Binder design against YlbC

The target is putative membrane protein YlbC from Zancudomyces culisetae, possibly a single domain of it.

Target sequence: MTLTTTSTVLQTRTVTTTSGGNGNSSSSSSSSSSSSSSSSSSTTNTGSTLPTLANPEKDPYTLNFAQAILNLMNNLRATKGLAPMVIDGNLIKVGYAQSTYQSSIGQMTHSNSNYPGLFERFAASGVTYCSGIAENVAWGTSDPTAVFNLWKNSPPHLASMMGNYSKMGVAIYNKYSSQAFCR

Starting minibinder: MFEQRVELPEDYEEQDGDDDTVVRDGLPASISVYRFEDGRWVFYRSRYTVEEDEDGRKSATVRYTPV

Folding the sequences together gives this model.
């Protein structure tokens, strides 16, 4: 008879996510940067930045990247009995805006100096209808399978992809990517 | 606070260091979670533990605490 005991290997890691600063500093700059570049042409840095898209959620390359990530994620979700997510164009805008921001500063981050927090940044792209949001970011490759595998092999990132969200968007710019979730 | 349990891939490899910025194959990754609770947005940080059953299958429990 086989043993009935279960072996458990316990390892503890501390994961600290500092996206958007503190939740309690939501209105620190109430006089908004109403001249934010959400709709106007931004100050261009000639010759040092790649071209940016006005409507990434309609761009075929961005849509193909997002669809590839979605397919991989939904396939994995299906093996766990989880409902598929669907692409949300506004979440693609969230992902694209953060990808271009990361590229502009050369740093992978959830922070964005134009916004006090993650919620405000999502709202700037029209995402105001969620009861929960999450974000995965990555840097170093434009291959959607490689990006997906980075997140799949990281427990907190995998937790977001297997989480109770109904909508996803993701975009990539200059090897910086951002995947946004909504429920 | 809340928890989420996930089954890990068979090829999962443990990494040391800052878990909110994961380097795999030399490529970093990072995570952020917010939830709307009681009329306001709450930022969460996460911690996780990895567990292994007798067949060598690994899972993680991810615990989210408000900051």
């Amino acid at each position: 008879m086989t043993l009935t005991t279960t072996s458990t290997v316990l390892q503890t890691r501390t994961v600290t996510t500092t996206s958007g600063g503190n939740g309690n500093s939501s209105s620190s700059s109430s006089s908004s940067s109403s001249s934010s570049s959400s709709s106007s042409s931004s100050t261009t840095n000639t010759g040092s930045t790649l071209p940016t898209l006005a409507n990434p959620e309609k761009d075929p390359y961005t849509l193909n990247f997002a669809q590839a990530i979605l397919n991989l994620m939904n396939n994995l979700r299906a093996t766990k009995g989880l409902a598929p997510m669907v692409i949300d164009g506004n979440l693609i805008k969230v992902g694209y805006a953060q990808s271009t921001y990361q590229s502009s500063i050369g740093q992978m981050t959830h922070s964005n100096s134009n916004y006090p927090g993650l919620f405000e940044r999502f709202a700037a792209s029209g995402v105001t209808y969620c009861s929960g949001i999450a974000e995965n970011v990555a840097w170093g490759t434009s291959d959607p399978t490689a990006v997906f595998n980075l997140w799949k092999n990281s427990p907190p990132h995998l937790a977001s992809m297997m989480g109770n969200y109904s909508k996803m968007g993701v975009a990539i710019y200059n090897k910086y990517s951002s995947q946004a979730f909504c429920r | 606070m809340f928890e989420q349990r996930v089954e890990l891939p068979e090829d999962y490899e443990e990494q040391d260091g800052d878990d909110d910025t994961v380097v795999r194959d030399g490529l970093p990754a990072s995570i952020s979670v917010y939830r709307f609770e009681d009329g306001r947005w709450v930022f969460y940080r996460s911690r996780y533990t990895v567990e292994e059953d007798e067949d060598g299958r690994k899972s993680a429990t991810v615990r989210y605490t408000p900051v």

Every structure and binding outcome here is computed rather than measured.

1. Q: Is R47→W predicted to be at least as good as the starting design? A: Yes, it matches it. Binder R47, on strand 4, has no lasting contact with the target, and tryptophan only grazes target T14, apparently too little to matter. The starting design stays.

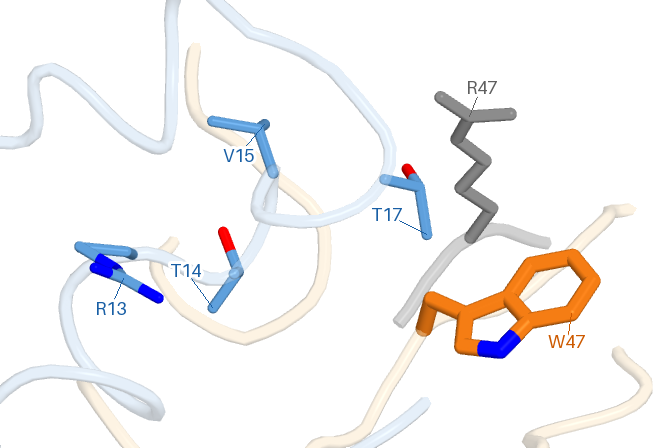
Binder R47→W near target R13, T14, V15 and T17, with the old side chain gray, the new one orange and target residues blue. These views use one predicted model apiece and draw its polar contacts as dashes; only those that persist from model to model count as bonds in the text.

2. Q: How does F36→W compare with the best design so far? A: It probably matches it and is not kept. The binder moves, but either ring on strand 3 rests against target S131 while the backbone hydrogen-bonds to it. The larger ring finds no new partner.

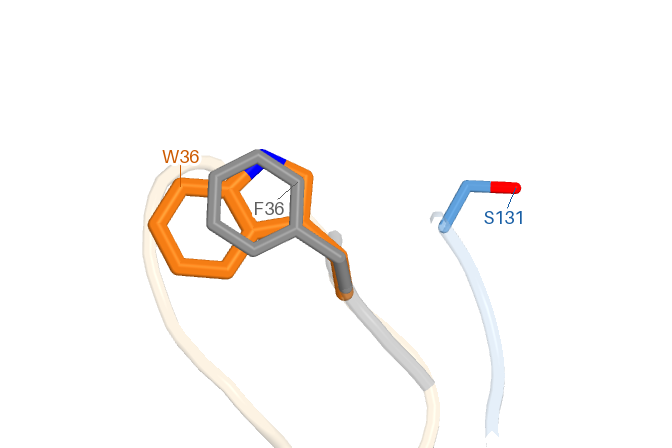
Binder F36→W beside target S131.

3. Q: What does Y44→E do to the predicted strength of the complex? A: It weakens it, so the mutation is dropped. Unlike the tyrosine, this strand 4 glutamate touches target Q11 and pairs backbones with it. However, the binder repositions, parting its A29 from target H157 and its W41 from target S131 and G132. Those losses may outweigh the new bond.

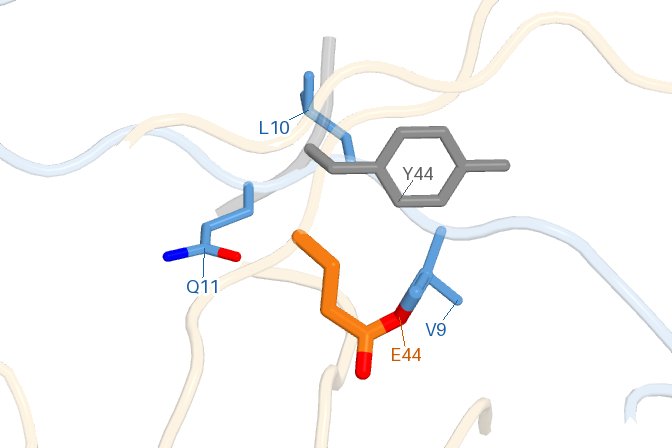
Binder Y44→E near target V9, L10 and Q11.

4. Q: Does E52→K make the binder bind better in the model? A: No, predicted binding stays about the same, and E52 remains. Although the binder shifts, neither side chain at this strand 4 position holds on to the target, which may be why reversing the charge matters little.

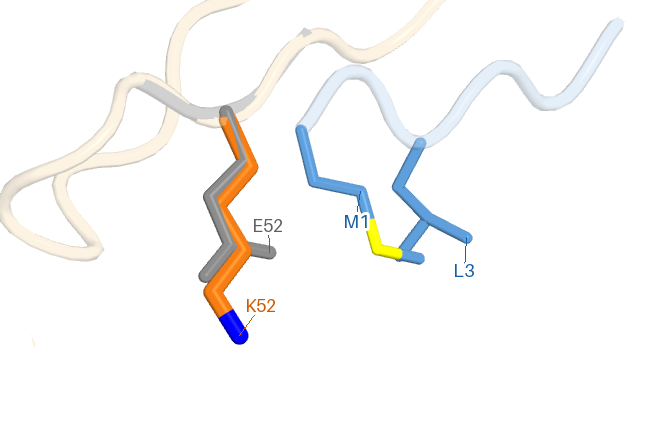
Binder E52→K near target M1 and L3, with the old binder overlaid on the new pose.

5. Q: Are S32→A, F43→K and R47→T together a gain or a loss for predicted binding? A: Seemingly a gain, and all three are carried forward. On strand 3, alanine retains serine's contact with target H110 and its backbone bonds to target H110 and E135, so the hydroxyl looks dispensable. Binder positions 43 and 47 have no lasting contacts before or after. Binder P9 gains target N153, while binder L27 leaves target T141. These small changes do not explain the gain, and no one mutation can be credited.

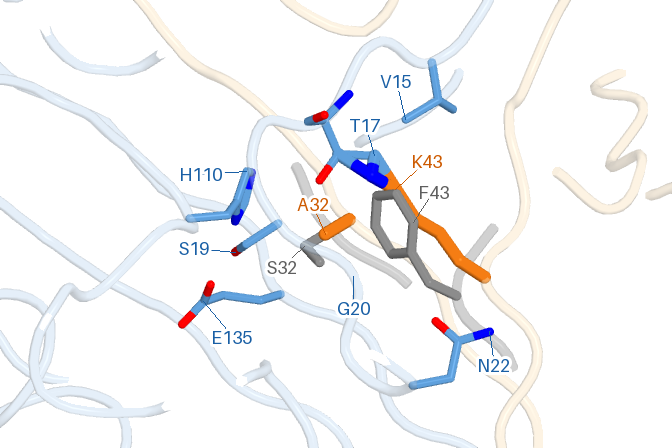
Binder S32→A and F43→K, with target residues including H110 and E135.

6. Q: Does E54→D reduce the binder's predicted affinity? A: No, it leaves it about as it is, and E54 stays. Neither acid in this loop engages the target. Binder P9 loses its new contact with target N153, suggesting that it counts for little.

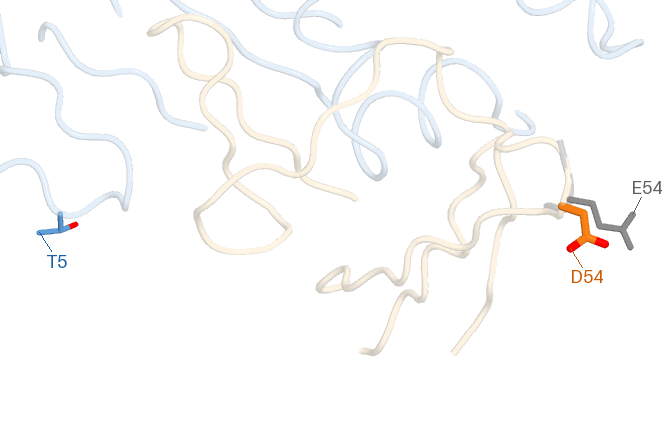
Binder E54→D near target T5.

7. Q: Does the mutant with Q15→D, D19→Q and S30→D at least equal the best design so far? A: No, it is predicted to fall short and is discarded. The two loop positions make no lasting contacts either way. On strand 3, binder S30 hydrogen-bonds to target H110 through both side chain and backbone, and to target H157 and V137 through its backbone. Of these bonds, aspartate retains only the backbone one to H110. The binder also moves, losing contacts with target N153 and G140. A charged group may fit poorly here, though S30→D is not tested alone.

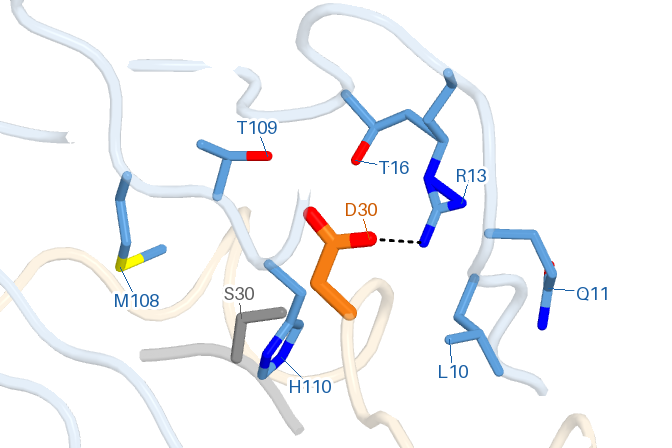
Binder S30→D near target M108, T109 and H110, with the old binder overlaid on the new pose.

8. Q: How do V6→A, P9→K and P28→K together affect the binder? A: The mutant probably underperforms by a wide margin and is set aside. On strand 1, binder V6 covers target L158, A159 and M162, whereas alanine reaches only L158. In the following loop, lysine gives up P9's contacts with target K152 and N153. On strand 3, K28 retains target M108 and the backbone bond to target W139, but no longer nestles against that tryptophan. The binder shifts, and a new hydrogen bond from its R35 to target Y165 does not rescue it. Lost nonpolar contact is a plausible shared cause.

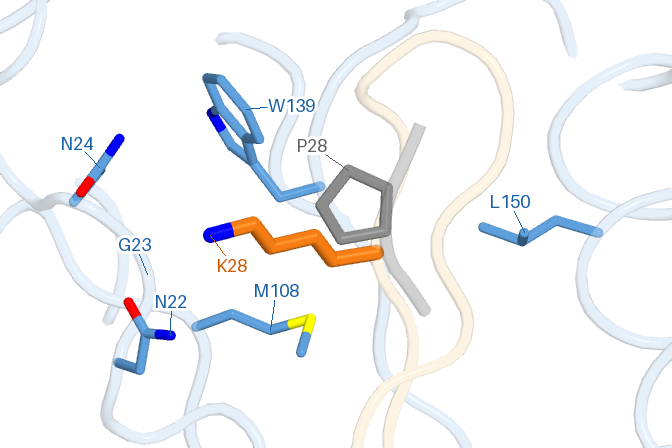
Binder P28→K near target M108, W139 and L150.

9. Q: What does I31→T do to the modelled strength of the complex? A: It strengthens it, giving a new best design so far. Threonine preserves isoleucine's contacts on strand 3 with target P156 and H157, and the backbone bonds to target H110 and H157. It adds hydrogen bonds to target N136 and the backbone of target E135. A branched side chain with a hydroxyl seems to suit this partly polar site. As the binder adjusts, its A29 meets target A138, while its A32 loses the backbone bond to target H110.

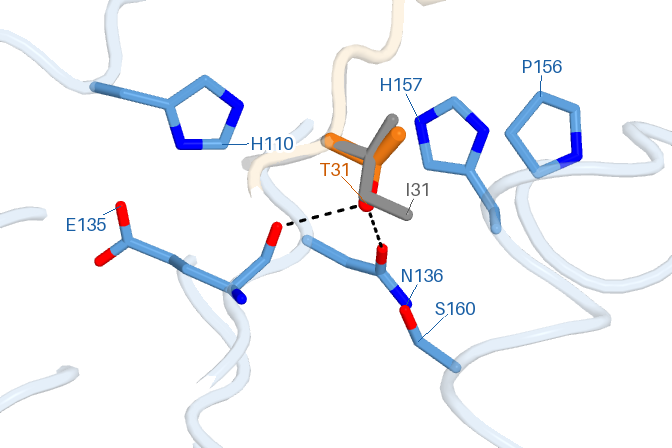
Binder I31→T among target H110, E135, N136, P156 and H157, with the old binder overlaid on the new pose.

10. Q: Does Y12→W improve predicted binding? A: No, it stays about the same, so Y12 remains. Both rings lie against target N153 and P155 from a binder loop. Tryptophan adds a hydrogen bond to the N153 backbone, with no evident benefit.

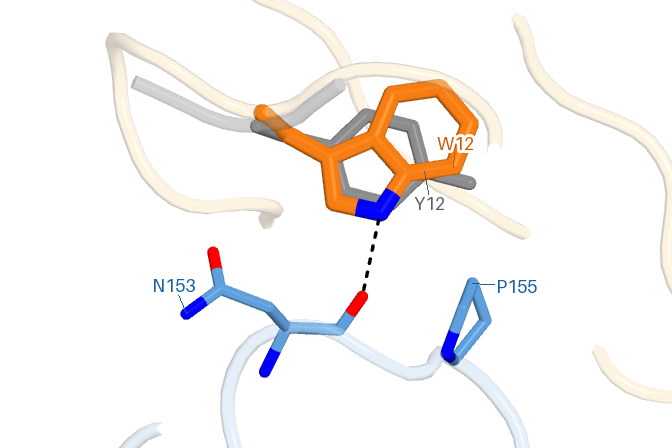
Binder Y12→W beside target N153 and P155.

11. Q: Do Q4→L, E7→P and L27→F amount to a gain or a loss in the model? A: Seemingly a large loss, and none is kept. On strand 1, leucine still touches target A159 but cannot form glutamine's hydrogen bonds to the backbone of target A159 and M162. Proline forfeits the salt bridge to target K80 and may distort the strand. On strand 3, F27 touches target G140 and L150 just as leucine does. The binder moves, and the lost polar bonds are likely suspects, though no mutation is isolated.

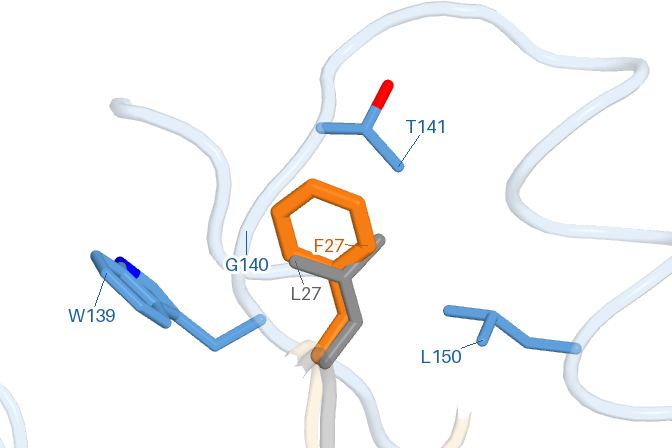
Binder L27→F near target W139, G140, T141 and L150.

12. Q: Does Y48→F lower the expected affinity? A: No, it leaves it much as it is, and Y48 is retained. Despite a shift in position, either ring on strand 4 lies against target P155 and P156. Aromatic rings pair well with proline, and the hydroxyl appears unnecessary.

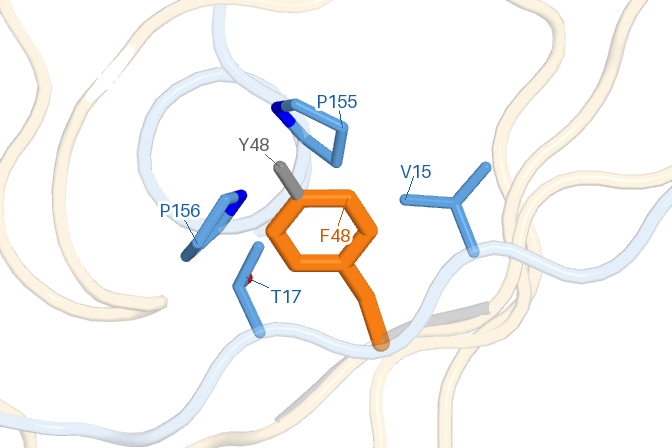
Binder Y48→F near target P155 and P156, with the old binder overlaid on the new pose.

13. Q: Is W41→Y predicted to reach the level of the best design so far? A: Yes, and it far surpasses it, so it is carried forward. On strand 4, tryptophan touches target F119 and C130 through I133. Tyrosine gives up S131 and G132, reaches target L118 and hydrogen-bonds to the C130 backbone. The smaller ring may fit this nonpolar patch better while its hydroxyl anchors it. The binder resettles, adding a hydrogen bond from its R35 to target Y165 and contact between its S46 and target P156, while its V22 leaves target S154.

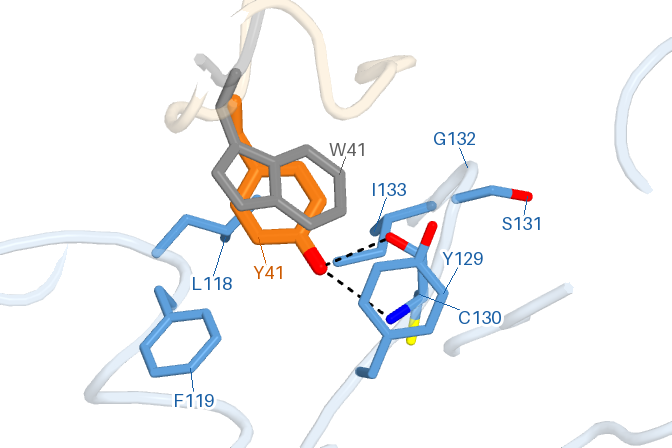
Binder W41→Y among target L118, F119, C130, S131, G132 and I133.

14. Q: How does R63→K measure up against the best design so far? A: It probably matches it and is not adopted. Neither basic residue on strand 5 holds the target. A shift returns binder V22 to target S154, to no apparent advantage.

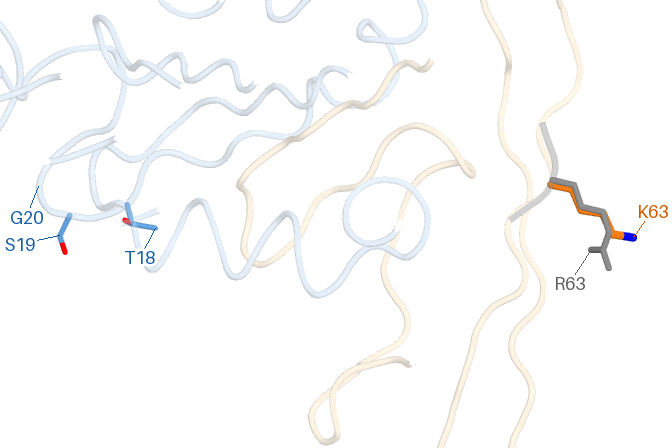
Binder R63→K near target T18, S19 and G20.

15. Q: What does V23→L do to the computed strength of the complex? A: It weakens it greatly, so V23 stays. Neither side chain on strand 2 has a lasting target contact, yet the binder moves, its A29 leaving target L150 and its Y41 no longer resting against target C130. Valine favors strands, so the swap may disturb the binder's own sheet.

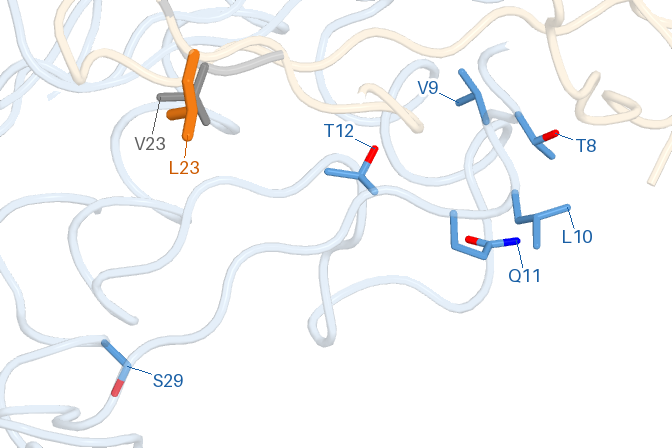
Binder V23→L near target residues T8 through T12.

16. Q: Does E13→D make the binder bind better in the model? A: No, predicted binding is far worse, and E13 stays. Neither acid in this loop engages the target. The binder shifts and its Y41 again loses close contact with target C130, but the contacts do not explain so large a drop.

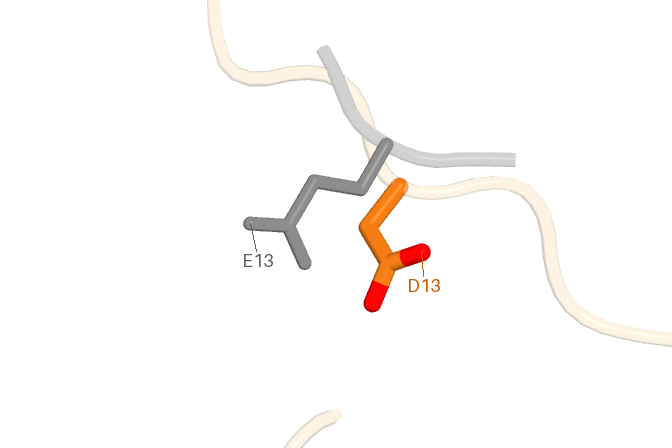
Binder E13→D, with no target residue close enough to draw.

17. Q: Are Y12→D, R24→K and A32→S together a gain or a loss for predicted binding? A: Seemingly a large loss, and the mutant is discarded. Aspartate abandons the ring's contacts with target N153 and P155. On strand 2, binder R24 touches target N153 and hydrogen-bonds to its backbone, whereas lysine only brushes target L150. Serine at binder position 32 keeps alanine's contacts. The binder moves, separating its A29 from target A138 and L150 and its Y41 from target L118. Losing the hold around N153 may be responsible, but the mutations are not tested separately.

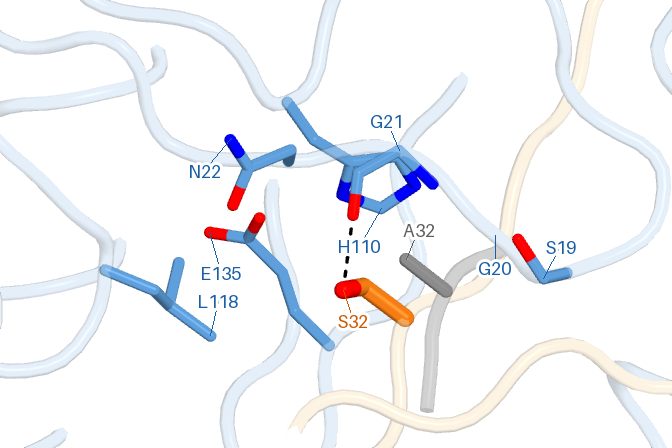
Binder A32→S with target residues including H110, L118 and E135.

The best design overall is mutant 13, which carries I31→T, S32→A, W41→Y, F43→K and R47→T and is predicted to bind far better than the start.

Final sequence: MFEQRVELPEDYEEQDGDDDTVVRDGLPASTAVYRFEDGRYVKYRSTYTVEEDEDGRKSATVRYTPV

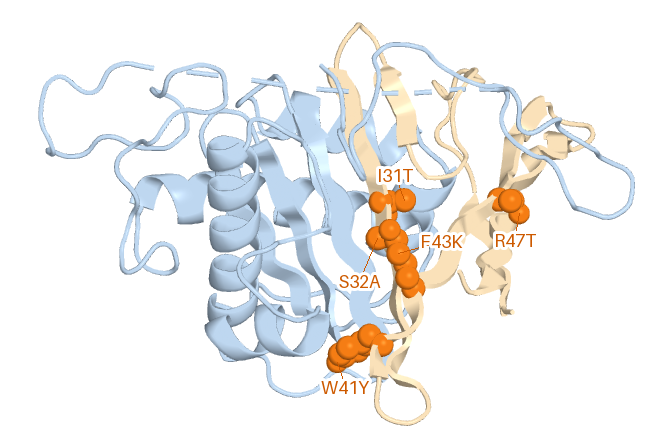
The final complex, with the target pale blue, the binder pale orange and side chains that differ from the start as orange spheres.

The predictions favor a binder whose strand 3 pairs backbones with target S131, I133, E135, V137 and W139. Along that strand, they favor serine at 30 by target H110, threonine at 31 for hydrogen bonds to target E135 and N136, and a small residue at 32. Tyrosine at binder position 41 suits the patch of target L118, F119, C130 and I133.

Rings at binder positions 12 and 48 cover the start of the target helix around P155, and either ring tried at each serves. Binder Q4, V6, E7, P9, R24 and P28 supply hydrogen bonds, nonpolar contact and a salt bridge that look worth preserving, though they are changed only in groups.

The predictions give no reward for larger rings at binder positions 12 or 36, and they disfavor glutamate at 44 and combinations placing aspartate at 12 or 30. They also disfavor V23→L and E13→D, so even a conservative mutation without direct target contact can be costly.